Engineer: An aspartate sits beside a largely hydrophobic, helical patch on our target, an archaeal PIN domain-containing protein, and a nanobody is modelled against that site.

Target sequence: MSDNIFDSSAIINCIKAGKADKLLGQYTIELTKFEIGNYIWKRRSGLTEEECLKILRSILVLIESMNLLQVNFEEVMMIALKENITFYDASYLQAAIQYKLKLVTDDLKLYGVACKYVKSLRSLNL

Starting nanobody: QVQLVESGGGLVQAGDSLRLSCAASGRTSSISAMAWFRQAPGKEREFVAAIRWSDGSTYYADSVRGRFTISKDNAKNTVNLRMNSLKSEDTAIYYCAALTVREGVGVNLSLLYDYWGQGTQVTVSS

The two are predicted to dock like this:
């Protein structure tokens, strides 16, 4: 397993830590765009509309330099039920399993579950 | 601030080669990667290629892999895009972008592609 799939938590933290170049050519899934949009929306009280849009555009351009993978939704559901994690978290894990990738996540629950299946990393250790 | 200037665009025939250059000036020490994007009329902008500044690793969109080569010249703070075996579908405005490391803005996110050139037109006729 030579390449990484990143969930939204790891992408955000790589950006915050000045490590966004670690994301070039790596993997994520379409769900990440929605989670990042919601991340910005939740923090809107300190931002104008234009600031929210600028941040969103910048992160979406970054994601254009990554590879978006498809998931198998039935396998996602089986993982989510088996491990008692959200369907959203299971989507990242299913993609990591299917494409034989390491998972980078800063969600400690997903990290702990994912280690049973694939090599898992936190963004700090990149 | 970083300024980016593209050059090398033009009109060519299918099968020809073309070399684009992007020169960076200003606070170039903040650059961690440089990338090319392109936008054809009526289409969304798409990623073409990127090069990581620290180790020279290169990344390509599937549509150009094997035909295009990105390289850098550290002494001149420039990146080049050699485009071989050009096709009519490569017709687009090509934009250079710089991935920079900066302190947080708004939600403490480092914005990735904050600096863009004005673009250079590539037209491939059959």

How does it sit, numbering each chain sequentially?

Analyst: Every structure and binding outcome here is a computational prediction, and none is an assay result. Binder R52 forms a salt bridge with that aspartate, target D21. CDR2 also covers target L24, while CDR3 and framework aromatics reach target I15, V61 and L62. Each variant is compared with the best design so far, the reference.

Engineer: Binder S54, in CDR2, grazes target D21. What does S54→K do?

Analyst: Computed binding goes down, and the variant has no reliable pose. A lysine near an aspartate looks attractive, but it may crowd R52 or repel it.

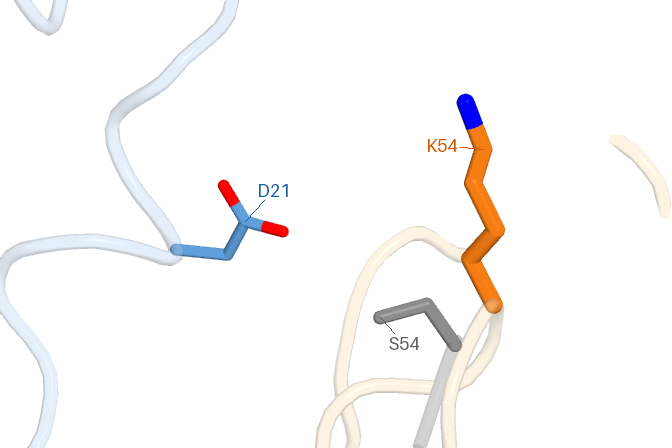
S54→K near target D21, with the old side chain gray, the new one orange and target residues blue. Here and below, any dashes link polar atoms that lie close in one sampled model; the description keeps to bonds found in a majority of the models.

Engineer: Binder Y59, also in CDR2, rests on target L24 and G25. And Y59→F?

Analyst: It ranks higher and becomes the reference. The ring keeps both partners, while binder L112 gains target S58 and L109 loses target K16. This nonpolar spot may suit a ring with no hydroxyl to bury.

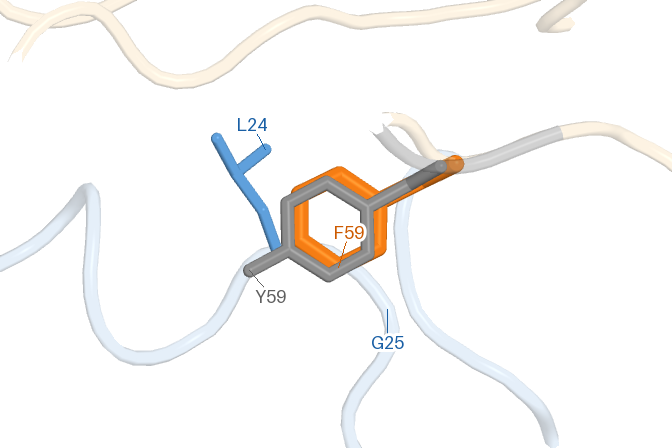
Y59→F beside target L24 and G25.

Engineer: In CDR3, N108 has no steady partner, S110 now skims target K54 and I55, and Y113 lies on target V61 and L62. What about N108→D, S110→Y and Y113→F together?

Analyst: Computed binding rises sharply, so all three carry forward. Y110 settles against target I15 and K16, F113 keeps the same partners, and D108 stays uninvolved. Better hydrophobic coverage is plausible, but no single mutation can take the credit.

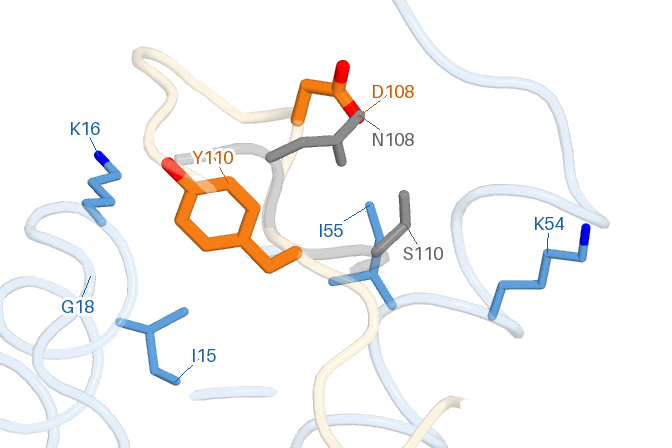
S110→Y and N108→D, with target I15, K16, K54 and I55.

Engineer: Further along CDR3, L109 touches target K16 and I55, and L111 touches target K54. How do L109→V and L111→I fare?

Analyst: The pair is predicted to be harmless, with no gain, so the reference stays. V109 has no steady contact and I111 keeps K54, suggesting that the contacts of L109 are dispensable.

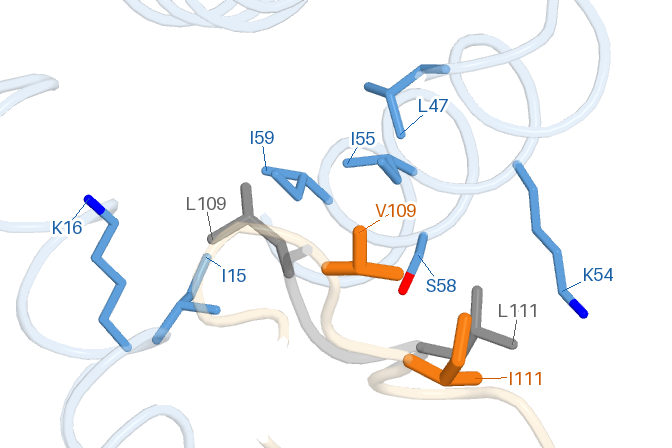
L109→V and L111→I near target K16, K54 and I55.

Engineer: And L111→V alone, shortening that side chain against target K54?

Analyst: It ranks about level and is not kept. Valine still reaches K54, and binder L112 gains a backbone hydrogen bond to target S58. Position 111 seems tolerant of different aliphatic shapes.

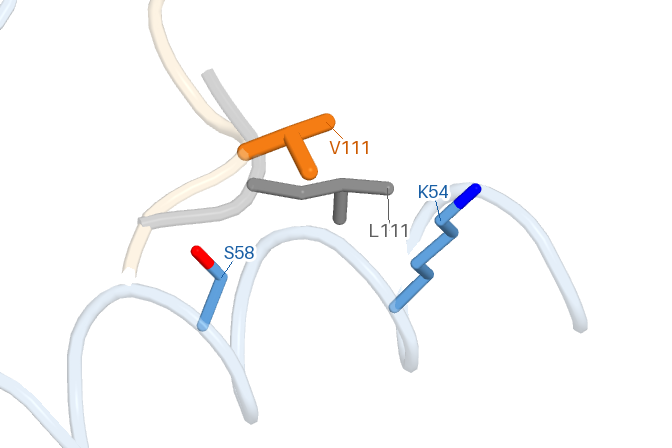
L111→V with target K54 and S58.

Engineer: Take L111→V with two more CDR3 mutations, L99→T and R102→K. L99 covers target A20 and D21, and R102 brushes target G18.

Analyst: Computed binding falls steeply, with no trustworthy pose. Since L111→V alone is tolerated, suspicion falls on the other two. Threonine may cover A20 poorly, or the arginine may support the loop.

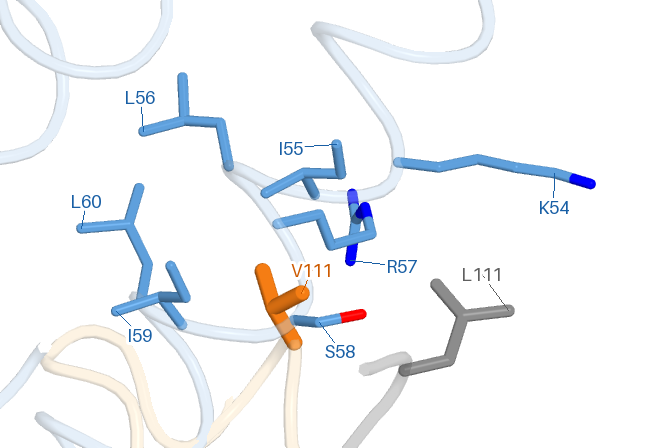
L111→V near target K54 and S58, with the variant laid onto the earlier pose.

Engineer: What if R102→K, at that light contact with target G18, accompanies F59→L, at the ring on target L24 and G25?

Analyst: That ranks far lower and gives no dependable pose. Leucine may match the surface over G25 less well than a flat ring. But R102→K is shared with the previous variant, so it could account for both losses.

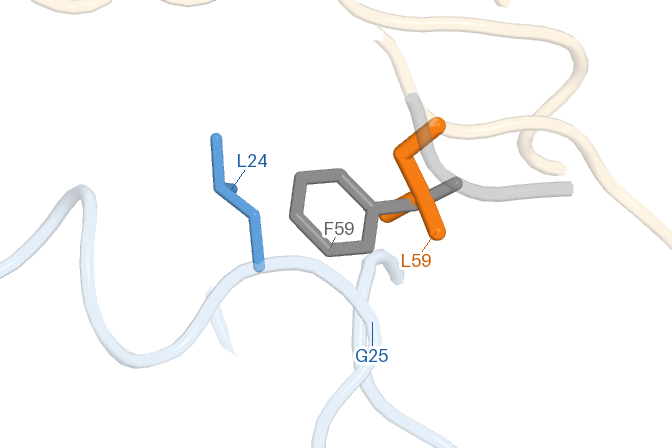
F59→L beside target L24 and G25.

Engineer: Binder A33, in CDR1, just reaches target L24. How does A33→T do with L109→V, which shortens the leucine on target K16 and I55?

Analyst: The combination is predicted to be very harmful, and its placement is uncertain. L109→V was tolerated earlier, which points toward A33→T. A branched, polar side chain may fit badly there.

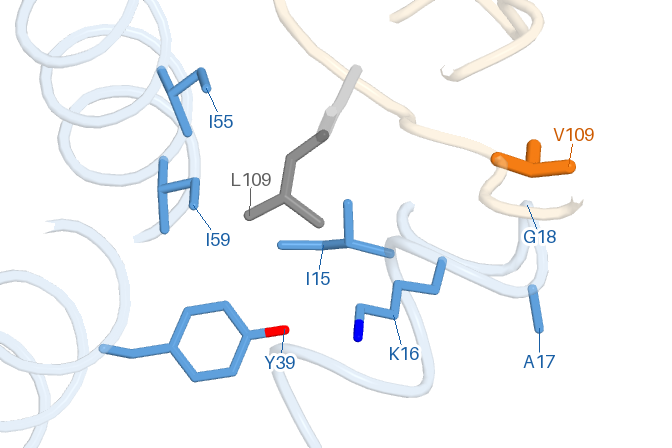
L109→V near target I15, K16 and I55, with the variant laid onto the earlier pose.

Engineer: Now A33→V, again by target L24, with R52→S. Besides its salt bridge, R52 leans on target D21 and hydrogen-bonds to its backbone.

Analyst: Computed binding drops a long way. V33 contacts D21 and L24, and S52 hydrogen-bonds to D21, but the salt bridge is gone. Binder S32, A50 and L99 also lose target D21, L24 and A20, respectively. Lost charge pairing and crowding by valine could both contribute.

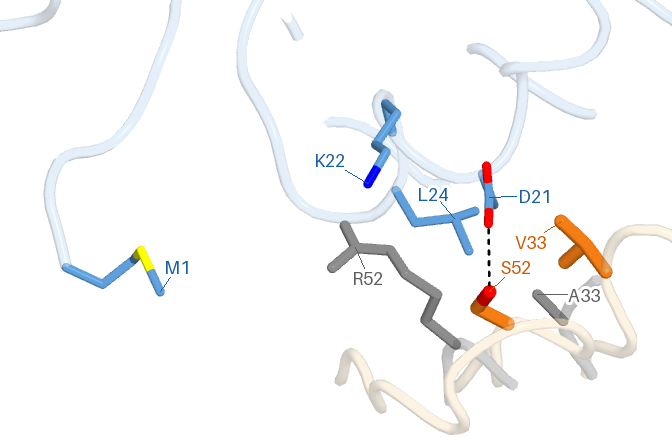
R52→S and A33→V with target D21, K22 and L24.

Engineer: Binder Y110 lies against target I15 and K16, and L111 against target K54. What comes of Y110→A with L111→V?

Analyst: The ranking hardly moves, and the reference stands. A110 makes a backbone-to-backbone hydrogen bond with I15, V111 moves to target G18 and A20, and L109 picks up target I15 and I59. Rearrangement of the loop seems to compensate for the missing ring.

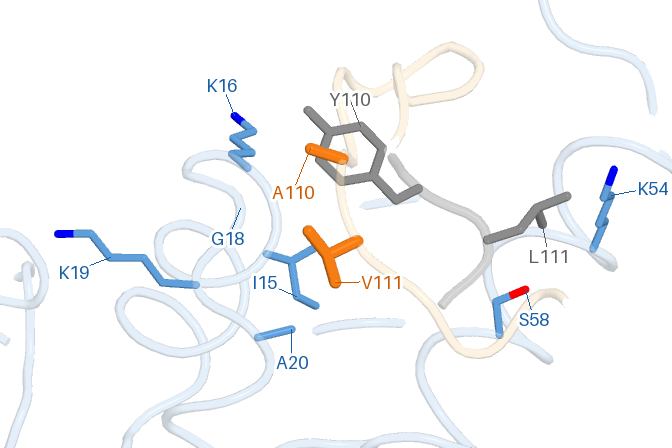
Y110→A and L111→V among target I15, K16, G18, A20 and K54.

Engineer: G106, in CDR3, has no steady target contact. What about G106→V?

Analyst: It ranks lower, even though valine reaches target K16. The contacts don't explain that; perhaps the loop needs a backbone shape that glycine adopts more easily.

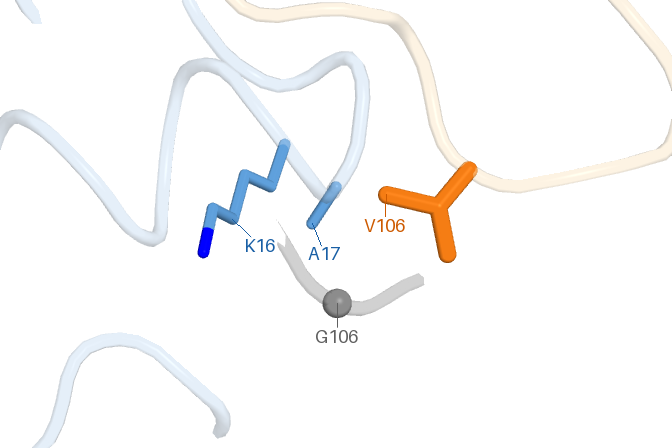
G106→V near target K16 and A17, with the old binder laid onto the new pose.

Engineer: Back to the leucines, L109 on target K16 and I55 and L111 on target K54. How about L109→A with L111→V?

Analyst: This is predicted to be very helpful and becomes the reference. A109 only grazes target I15, V111 skims K54 and target S58, and binder V107 gains target E51. L111→V alone was neutral, so L109→A probably matters, perhaps jointly with it. Alanine may give the loop room to settle that valine at 109 does not.

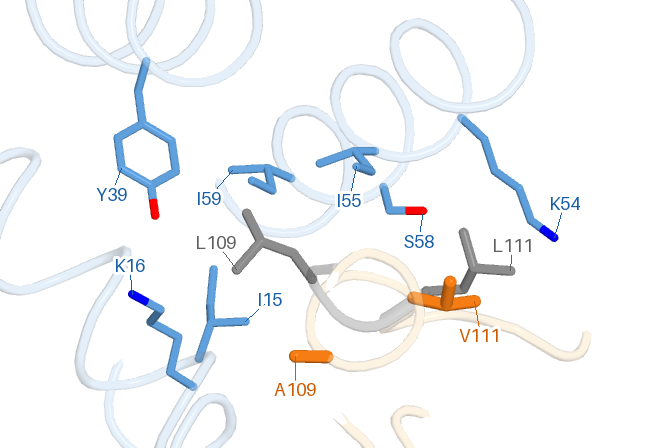
L109→A and L111→V near target I15, K16, K54, I55 and S58.

Engineer: In this reference, binder V107 contacts target E51 and I55. What does V107→G do?

Analyst: Computed binding declines. Glycine holds no steady contact, and binder Y110 loses target I59. The valine probably steadies this stretch of CDR3 against the helix.

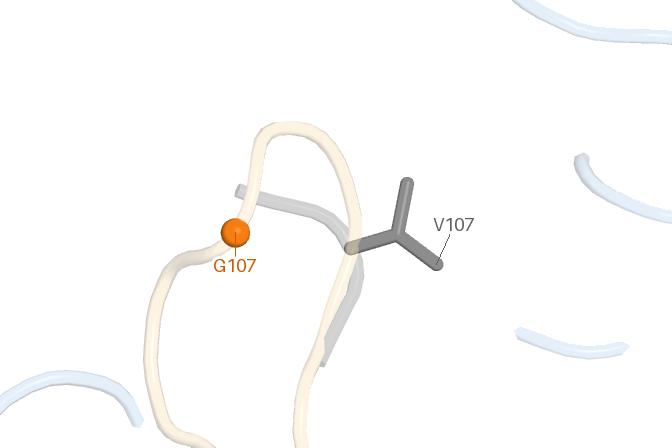
V107→G with the old binder laid onto the new pose, and no target residue close enough to draw.

Engineer: Consider A33→L, R52→S and F113→Y. A33 is just touching target L24, R52 pairs with target D21, and F113 covers target V61 and L62.

Analyst: The variant ranks lower, and the pose shifts. Binder S32, S52 and S54 hydrogen-bond to D21, L33 grazes D21 and L62, and Y113 merely brushes target S58. The new hydrogen bonds apparently cannot offset the lost salt bridge and hydrophobic contact, though the mutations' effects can't be separated.

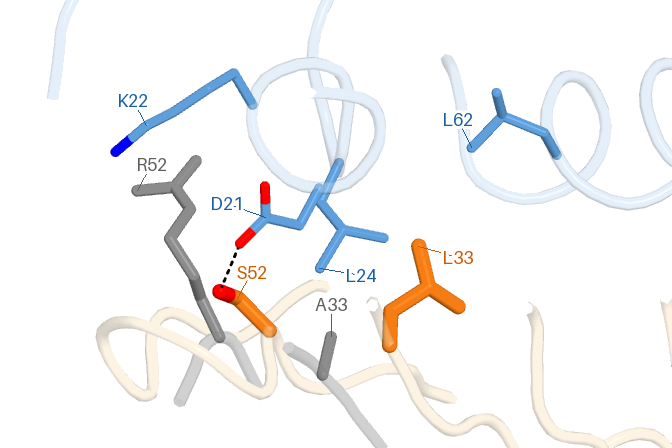
R52→S and A33→L with target D21, L24 and L62.

Engineer: CDR1's S32 touches target D21, and V107 touches target E51 and I55. Y110 now spans target I15, K16, I55 and I59 and hydrogen-bonds to target Y39. What about S32→D, V107→T and Y110→L?

Analyst: Together they are predicted to be strongly harmful. D32 puts a negative charge close to D21, and T107 contacts target L47 and I55. L110 keeps I15 and I55 and gains a backbone hydrogen bond to target S58, but loses Y39. Repulsion is a likely contributor, though it isn't isolated.

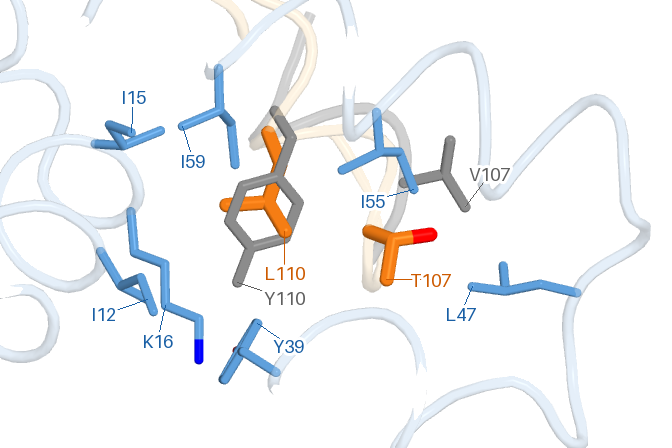
Y110→L and V107→T with target I15, Y39, L47, I55 and I59.

Engineer: Binder F59 covers target L24 and G25, and F113 covers target V61 and L62. What happens with F59→D and F113→V?

Analyst: Computed binding goes far down, and the nanobody adopts a different pose. D59 hydrogen-bonds to target S45, while V113 has no steady partner. Removing both rings probably leaves too little to hold the original hydrophobic surfaces.

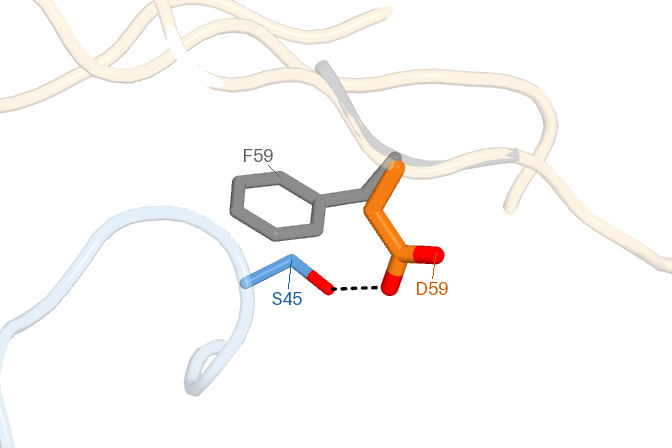
F59→D by target S45, with the old binder laid onto the new pose.

Engineer: Which design comes out best overall?

Analyst: The one carrying Y59→F, N108→D, L109→A, S110→Y, L111→V and Y113→F. It ranks far higher than the start, with a confidently predicted interface.

Final sequence: QVQLVESGGGLVQAGDSLRLSCAASGRTSSISAMAWFRQAPGKEREFVAAIRWSDGSTFYADSVRGRFTISKDNAKNTVNLRMNSLKSEDTAIYYCAALTVREGVGVDAYVLFDYWGQGTQVTVSS

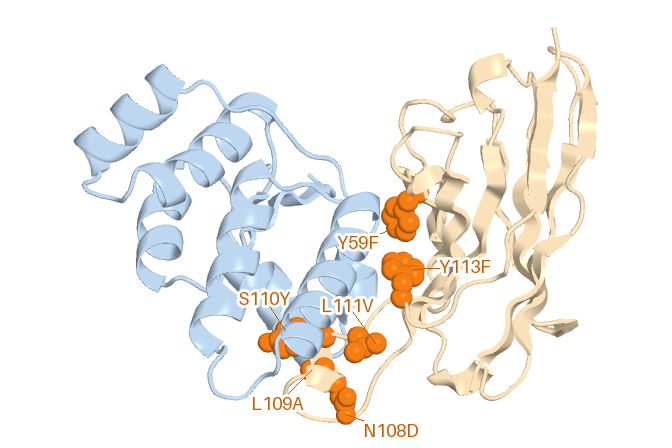
The final complex, with the target pale blue, the binder pale orange and side chains that differ from the start as orange spheres.

Engineer: So what does this target want from a binder?

Analyst: The predictions favor a positive partner for target D21, supplied by R52, with hydrophobic cover around it: L99 over target A20, F59 over target L24 and G25, and F113 over target V61 and L62. In CDR3, V107 rests on target E51 and I55, while Y110 and L112 cover target I15 and I59, though alanine at 110 was tolerated in an earlier loop. Framework F37, F47 and W116 cover the stretch from target V61 to S65, and binder R45 pairs with target E64.

They also favor alanine at binder 109 alongside valine at 111, and glycine at 106. They disfavor lysine at 54 and losing the side chain at 107. On evidence from combined mutations only, they also argue against enlarging A33, replacing R52 or R102, removing the rings at 59 and 113, and placing an acid beside target D21.